# Shaping a nanobody against a VRR-NUC domain protein

The target, a VRR-NUC domain containing protein: MIRERDIEAKVVALAKKAGWLSYKFVSPSQRGVPDRIFIRDGCVIFIEFKAPGKTPTPLQAATISKLRKADCTVHVCDSVESACNALWI

The starting nanobody: QVQLVESGGGLVQAGDSLRLSCAASGLTVSDNAMGWFRQAPGREREFVASIHWNGKAIYGTDSVKGRFAISRDNAKNTMYLQMNSLKPEDTAVYYCAANVPYYTGSSKMYWGQGTQVTVSS

This is the structural model for those sequences.
């Protein structure tokens, strides 16, 4: 059984090898922010990780929508493959 | 239905230039992150370059960054890869890709069928 944290950990390791800076993204005052931020060559990509087949909660979806309206790149990824695709790996 | 069609590949000599095109339908190039991968026979697929909606680009290696330039023409809904100072090691099938975020589900990558680039020395 693959958990969200297992997907995230593997993706972070692969992303670092590919030259991405990666940080856990936390907002103490705002809930629903994506799990991680990835930065390479001036490009910033937010990723919300999910266990396979899971989707964002309504709060997460609303926050993702706000970020996208602010012209940020936000991906929802429920597999190592989809996250690696989002990061061009 | 998303469709990506590559063109512009061919046989060239080392030092030559080529421009690859990726014509998109079913999505808008300026609204999505678009990119190029390449694969030589017997080798793993390699990331070449991507362009984001804000025009910023990522290049896979320093060698590519100094020689290749990714761009787009929003009016033609087409992405380009300008390849200069080509080397035999650039020989590969080049694939166009679009990375489409879903609103509530996992993001999806769409692929073209590829165009062959062969660089002879």
């Amino acid at each position: 059984m693959i958990r969200e944290r297992d997907i995230e950990a593997k993706v972070v390791a692969l992303a670092k090898k590919a030259g991405w800076l990666s940080y856990k993204f936390v907002s103490p005052s705002q809930r629903g922010v994506p799990d991680r931020i990835f930065i390479r060559d001036g490009c910033v990509i937010f990723i919300e990780f999910k266990a396979p087949g899971k989707t964002p909660t309504p709060l997460q979806a609303a926050t993702i929508s706000k970020l996208r309206k602010a012209d940020c790149t936000v991906h929802v990824c429920d597999s190592v493959e989809s996250a690696c695709n989002a990061l061009w790996i | 239905q998303v469709q990506l069609v590559e063109s512009g590949g061919g046989l060239v000599q080392a030092g030559d230039s080529l421009r690859l095109s990726c014509a998109a339908s079913g999505l808008t190039v300026s609204d999505n992150a678009m990119g190029w991968f390449r694969q030589a026979p017997g080798r793993e697929r390699e990331f070449v370059a991507s362009i984001h909606w804000n025009g910023k680009a990522i290049y896979g290696t320093d060698s590519v960054k100094g020689r290749f330039a990714i761009s787009r023409d929003n009016a033609k809904n087409t992405m380009y890869l300008q390849m200069n100072s080509l080397k035999p090691e650039d020989t590969a099938v080049y694939y166009c890709a679009a990375n489409v975020p879903y609103y509530t589900g996992s993001s999806k990558m769409y692929w073209g069928q590829g165009t062959q680039v062969t660089v002879s020395s």

The site spans target strands bearing R40, C43, I45 and H75, helices bearing R68 and N85, and loop residues including D71 and W88. The nanobody meets it with CDR2, CDR3 and part of its framework.

Every structure and binding effect here is a computational prediction, not a measurement. Numbering is sequential along each chain, not an antibody scheme. Replaced residues are always the nanobody's, and the residues they touch are the target's. Each mutant is made from, and compared with, the best design so far.

## Across the three CDRs

What happens with A33I, K56R and S107L together? A33 in CDR1 grazes W88, K56 in CDR2 rests on G42, and S107 in CDR3 hydrogen-bonds to H75 and pairs backbones with V76.

Predicted affinity decreases sharply, and no reliable pose emerges. Leucine lacks serine's hydroxyl for bonding to H75, but any of the three could be responsible.

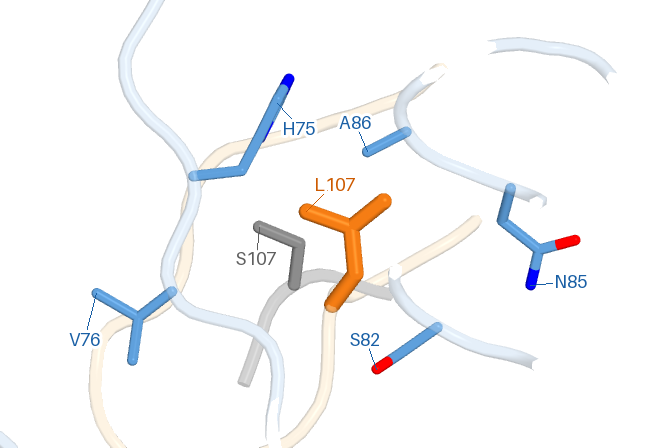
S107L near target H75 and V76, with the old side chain gray, the new one orange and target residues blue. Here and below, any dashes link polar atoms that lie close in one sampled model; some don't hold up in repeat predictions, and the text doesn't count them.

How do G35S, Y59W and A97S fare? G35 in CDR1 and A97 in CDR3 skim W88, while the backbone of Y59 in CDR2 hydrogen-bonds to R40.

This mutant is predicted to bind far more weakly and cannot be placed with confidence. New hydroxyls may crowd W88, though the bulkier residue at 59 is also a suspect.

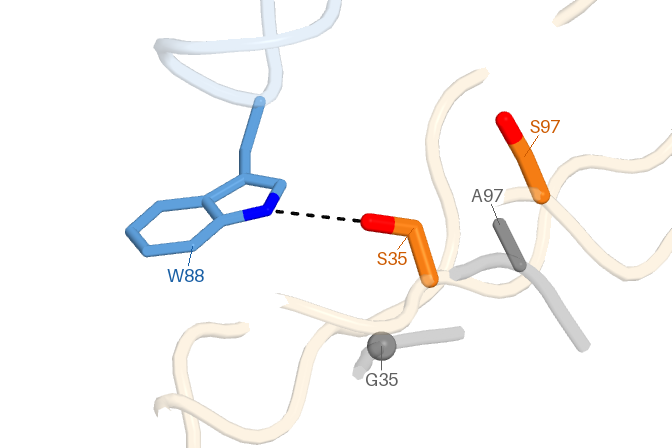
G35S and A97S beside target W88.

## CDR2 and the target's strands

Does side-chain shape matter in I58L? I58 lies against W20, R40 and C43.

The replacement is predicted to strengthen binding and is carried forward. Leucine keeps those partners and adds D41, while nanobody H52 and W53 gain hydrogen bonds to T73 and D71. Branching farther from the backbone probably fits this patch better.

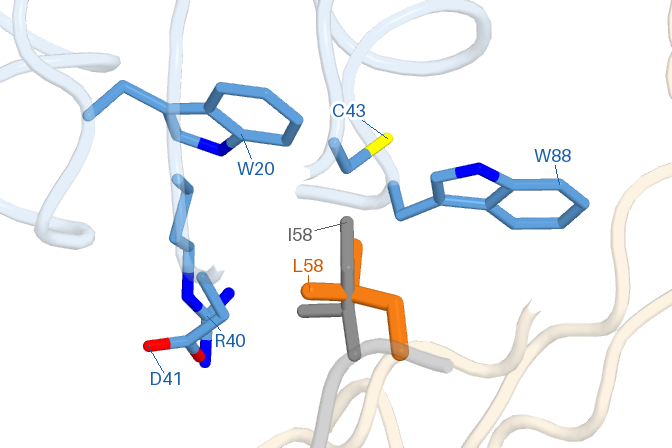
I58L among target W20, R40, D41 and C43.

What does S50H do, where a small CDR2 serine sits against W88?

It is predicted to diminish binding. Histidine still touches W88, but nanobody A33 loses its contact there, suggesting too little room for a ring.

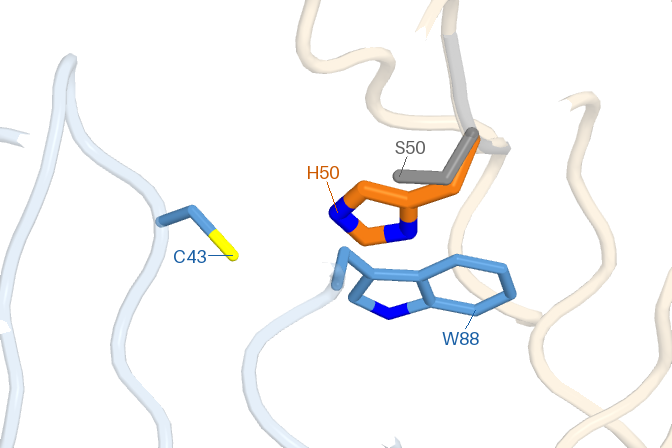
S50H near target W88 and C43.

What about L58E, Y103R and T104N? L58 covers the W20 patch, and in CDR3, Y103 leans on I64 and R68 while T104 brushes T55 and P56.

The predicted effect is strongly negative, with no dependable pose. Glutamate beside D41 and arginine beside R68 could each meet charge repulsion, but neither is tested alone.

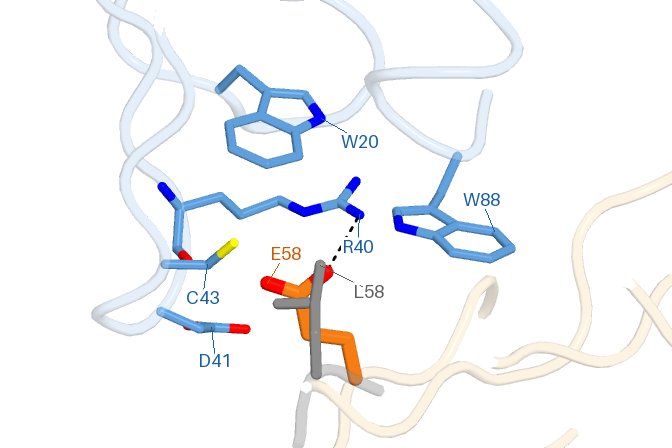
L58E among target W20, R40, D41 and C43.

What follows from H52F, given that this CDR2 histidine touches and hydrogen-bonds to T73?

Predicted affinity is about unchanged, so H52 stays. Phenylalanine contacts C43, I45 and T73, but its position's hydrogen bond disappears, as does the one from nanobody W53 to D71. Added nonpolar packing may offset these losses.

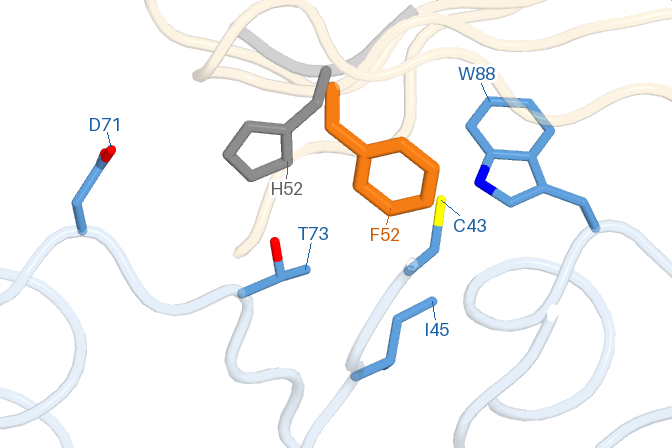
H52F beside target C43, I45 and T73.

And if H52F comes with A33L and L58F? The original residues touch T73, W88 and the W20 patch, respectively.

The mutant is predicted to bind much more weakly. The pose shifts: F52 moves to R40, W88 and I89, F58 moves to A18 and I89, and nanobody Y59 loses its backbone bond to R40. Since H52F alone is tolerated, added bulk at 33 or 58, or the combination, probably displaces the nanobody.

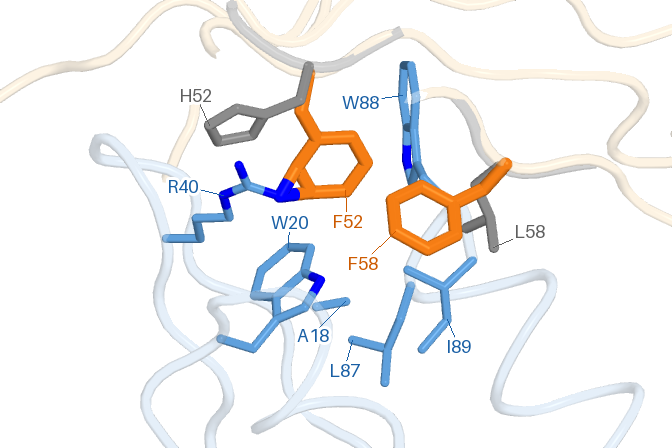
L58F and H52F near target A18, R40, W88 and I89, with the old binder laid onto the new pose.

## Along CDR3

How does the combination G35S, T104G and S107L behave? G35 grazes W88, T104 brushes T55 and P56, and S107 bonds to H75 and V76.

Predicted affinity decreases steeply, leaving no trustworthy pose. G35S and S107L have each appeared in another such mutant, which casts suspicion on both without separating them.

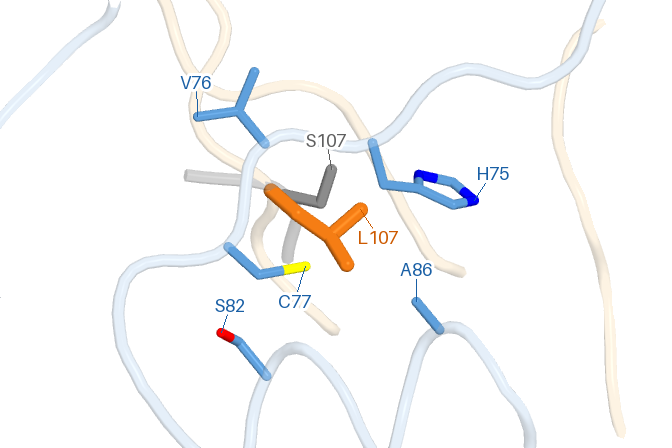
S107L near target H75, V76 and C77.

What does S106A change? The serine hydrogen-bonds to both the side chain and backbone of D78.

Predicted binding holds steady, and the replacement is not kept. Alanine simply rests against D78. The lost bonds apparently add little, perhaps because water can satisfy the same groups.

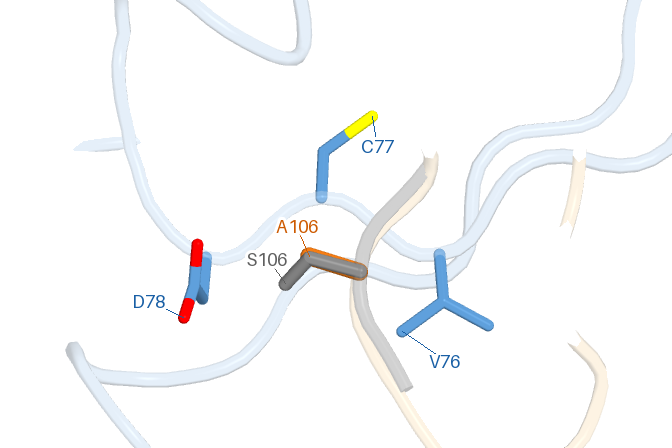
S106A beside target D78.

What is the effect of Y103I, where the tyrosine lies on helix residues I64 and R68?

The mutant is predicted to bind about as tightly, so Y103 remains. Isoleucine settles on A61 and S65 instead, suggesting that this helix does not require an aromatic partner.

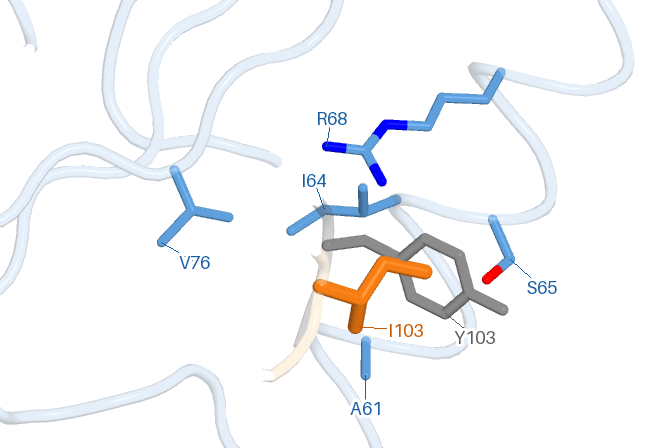
Y103I along target A61, I64, S65 and R68.

## Around D71, H75 and W88

How does W53S fare? This CDR2 tryptophan hydrogen-bonds to D71 and presses on T73.

It is predicted to boost binding and joins I58L in the best design so far. Serine makes only faint contact with D71 and T73, but neighbouring H52 now reaches C43 and I45 and hydrogen-bonds to W88. Removing the large ring may let CDR2 settle more snugly.

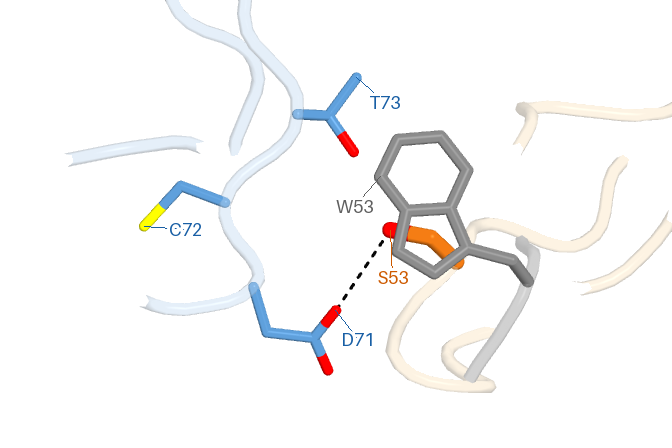
W53S near target D71 and T73.

What comes of S50I, N99Q and P101G? S50 now hydrogen-bonds to W88. In CDR3, N99 touches H75 and bonds to the N85 backbone, and P101 rests on R68.

Together they are predicted to weaken binding greatly. Q99 preserves its contacts, but I50 cannot hydrogen-bond, G101 has no lasting partner, and nanobody S107 loses its bond to H75. Crowding at 50 or a loop loosened by glycine could explain this.

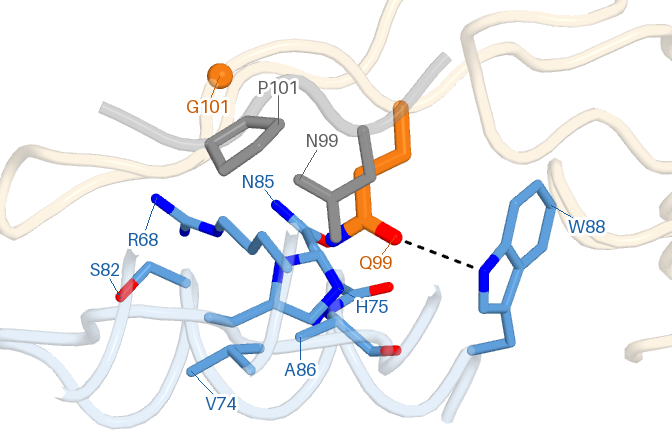
N99Q and P101G near target R68, H75 and N85.

What if N99L alone replaces the asparagine that touches H75 and bonds to N85?

The predicted effect is neutral, and N99 stays. Leucine contacts H75, N85, A86 and W88, while nanobody S50 and H52 lose their bonds to W88. Broader packing seems to balance the lost polar contacts.

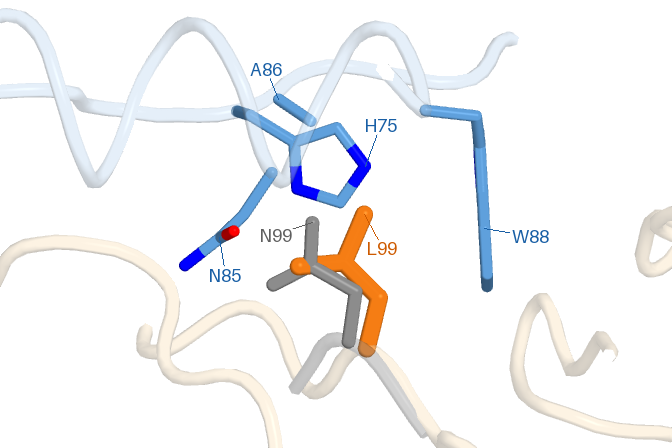
N99L among target H75, N85, A86 and W88.

## The C43–I45 patch and CDR3

How do H52F, N99V and T104L combine? H52 touches C43 and I45 and bonds to W88, N99 meets H75 and N85, and T104 skims T55.

Predicted affinity hardly moves, and none is kept. F52 retains the packing, V99 reaches the same partners as leucine did, and L104 stays peripheral. Again, nonpolar contact appears to substitute for hydrogen bonds without gain.

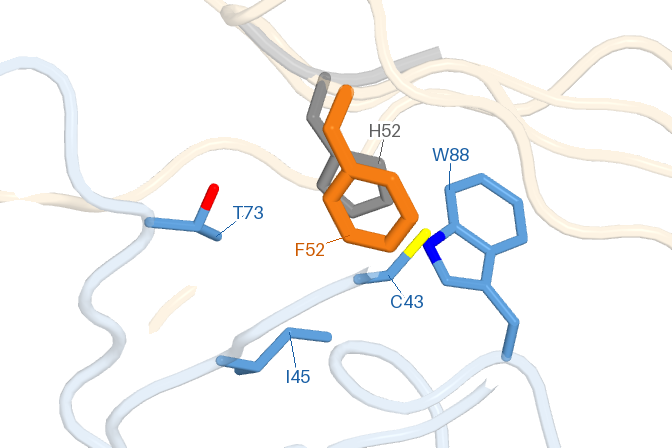
H52F beside target C43, I45 and W88.

What about H52F with T104G and G105K? H52 again lies on C43, I45 and W88, T104 skims T55, and G105 grazes T55 and V76.

This mutant is predicted to bind more tightly, and all three replacements are carried forward. F52 covers C43, I45 and T73, while G104 and K105 touch the target only lightly. Nanobody P101 gains H75, and the Y102 backbone bonds to R68. Moving the glycine may reshape CDR3 favorably, but no single replacement can take the credit.

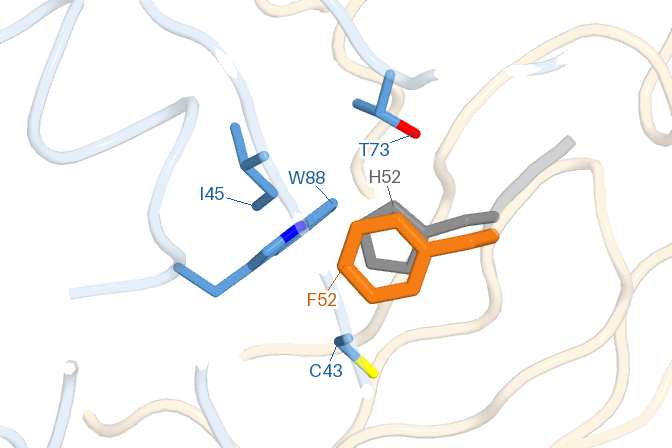
H52F against target C43, I45 and T73.

What does P101Y do, with the proline resting on R68 and H75?

Predicted binding is essentially the same, so P101 remains. Tyrosine reaches I64, R68 and V76. The backbone bond to R68 passes from nanobody Y102 to D31, which looks like an even exchange.

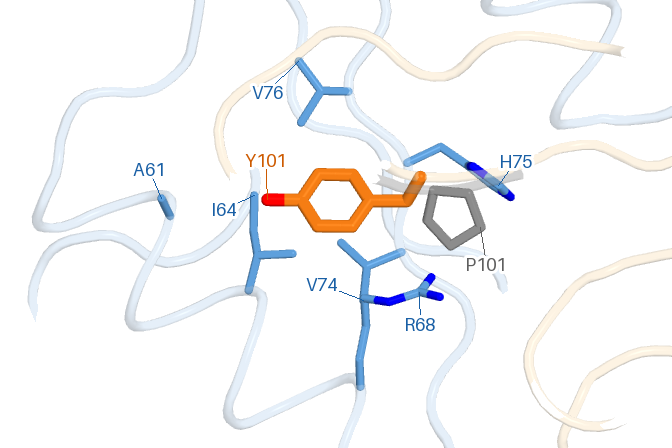
P101Y near target I64, R68, H75 and V76.

How do F52Y, A57V and M109L perform? F52 covers C43, I45 and T73, A57 in CDR2 grazes C43, and M109 in CDR3 lies on N85 and W88.

The predicted effect is markedly negative. Y52 adds a hydrogen bond to W88 and V57 remains marginal, while L109 loses W88 and nanobody Y102 loses its bond to R68. Those losses may matter, but the contacts do not settle the cause.

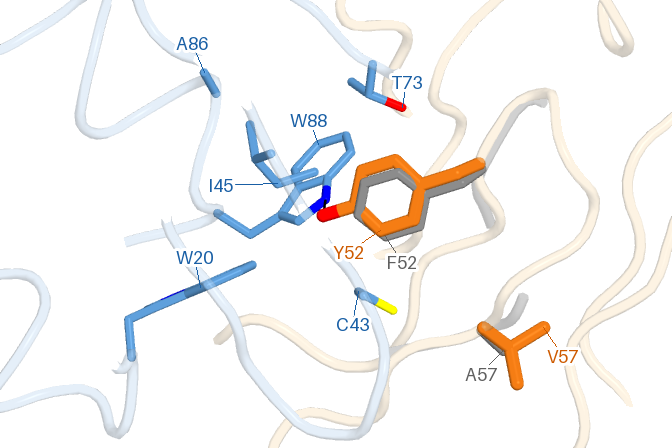
F52Y and A57V near target C43, I45, T73 and W88.

## What this target wants

The best design overall carries H52F, W53S, I58L, T104G and G105K, and is predicted to bind far more tightly than the start.

Its sequence: QVQLVESGGGLVQAGDSLRLSCAASGLTVSDNAMGWFRQAPGREREFVASIFSNGKALYGTDSVKGRFAISRDNAKNTMYLQMNSLKPEDTAVYYCAANVPYYGKSSKMYWGQGTQVTVSS

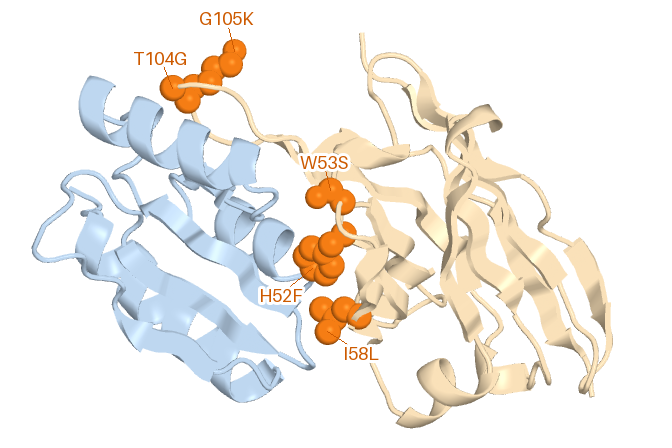
The final complex, with the target pale blue, the nanobody pale orange and changed side chains as orange spheres.

In CDR2, the predictions favor leucine at 58 against target W20, R40, D41 and C43, and a small serine at 53, which bonds to target D71 in the final model. Position 52 accepts histidine or phenylalanine over target C43 and I45. Nanobody F37, F47, S50 and M109 surround target W88, and the backbones of Y59 and G60 hold target R40.

In CDR3, they favor keeping S107 against target H75 and V76, and G104 with K105 as a set alongside F52. Positions 99, 101, 103 and 106 tolerate the single replacements tried.

The clearest thing to avoid is a ring at 50. Extra bulk at 33 or 35, charge or an aromatic at 58, and leucine at 107 also accompany large predicted losses, though only in combinations. More contacts alone do not ensure higher predicted affinity.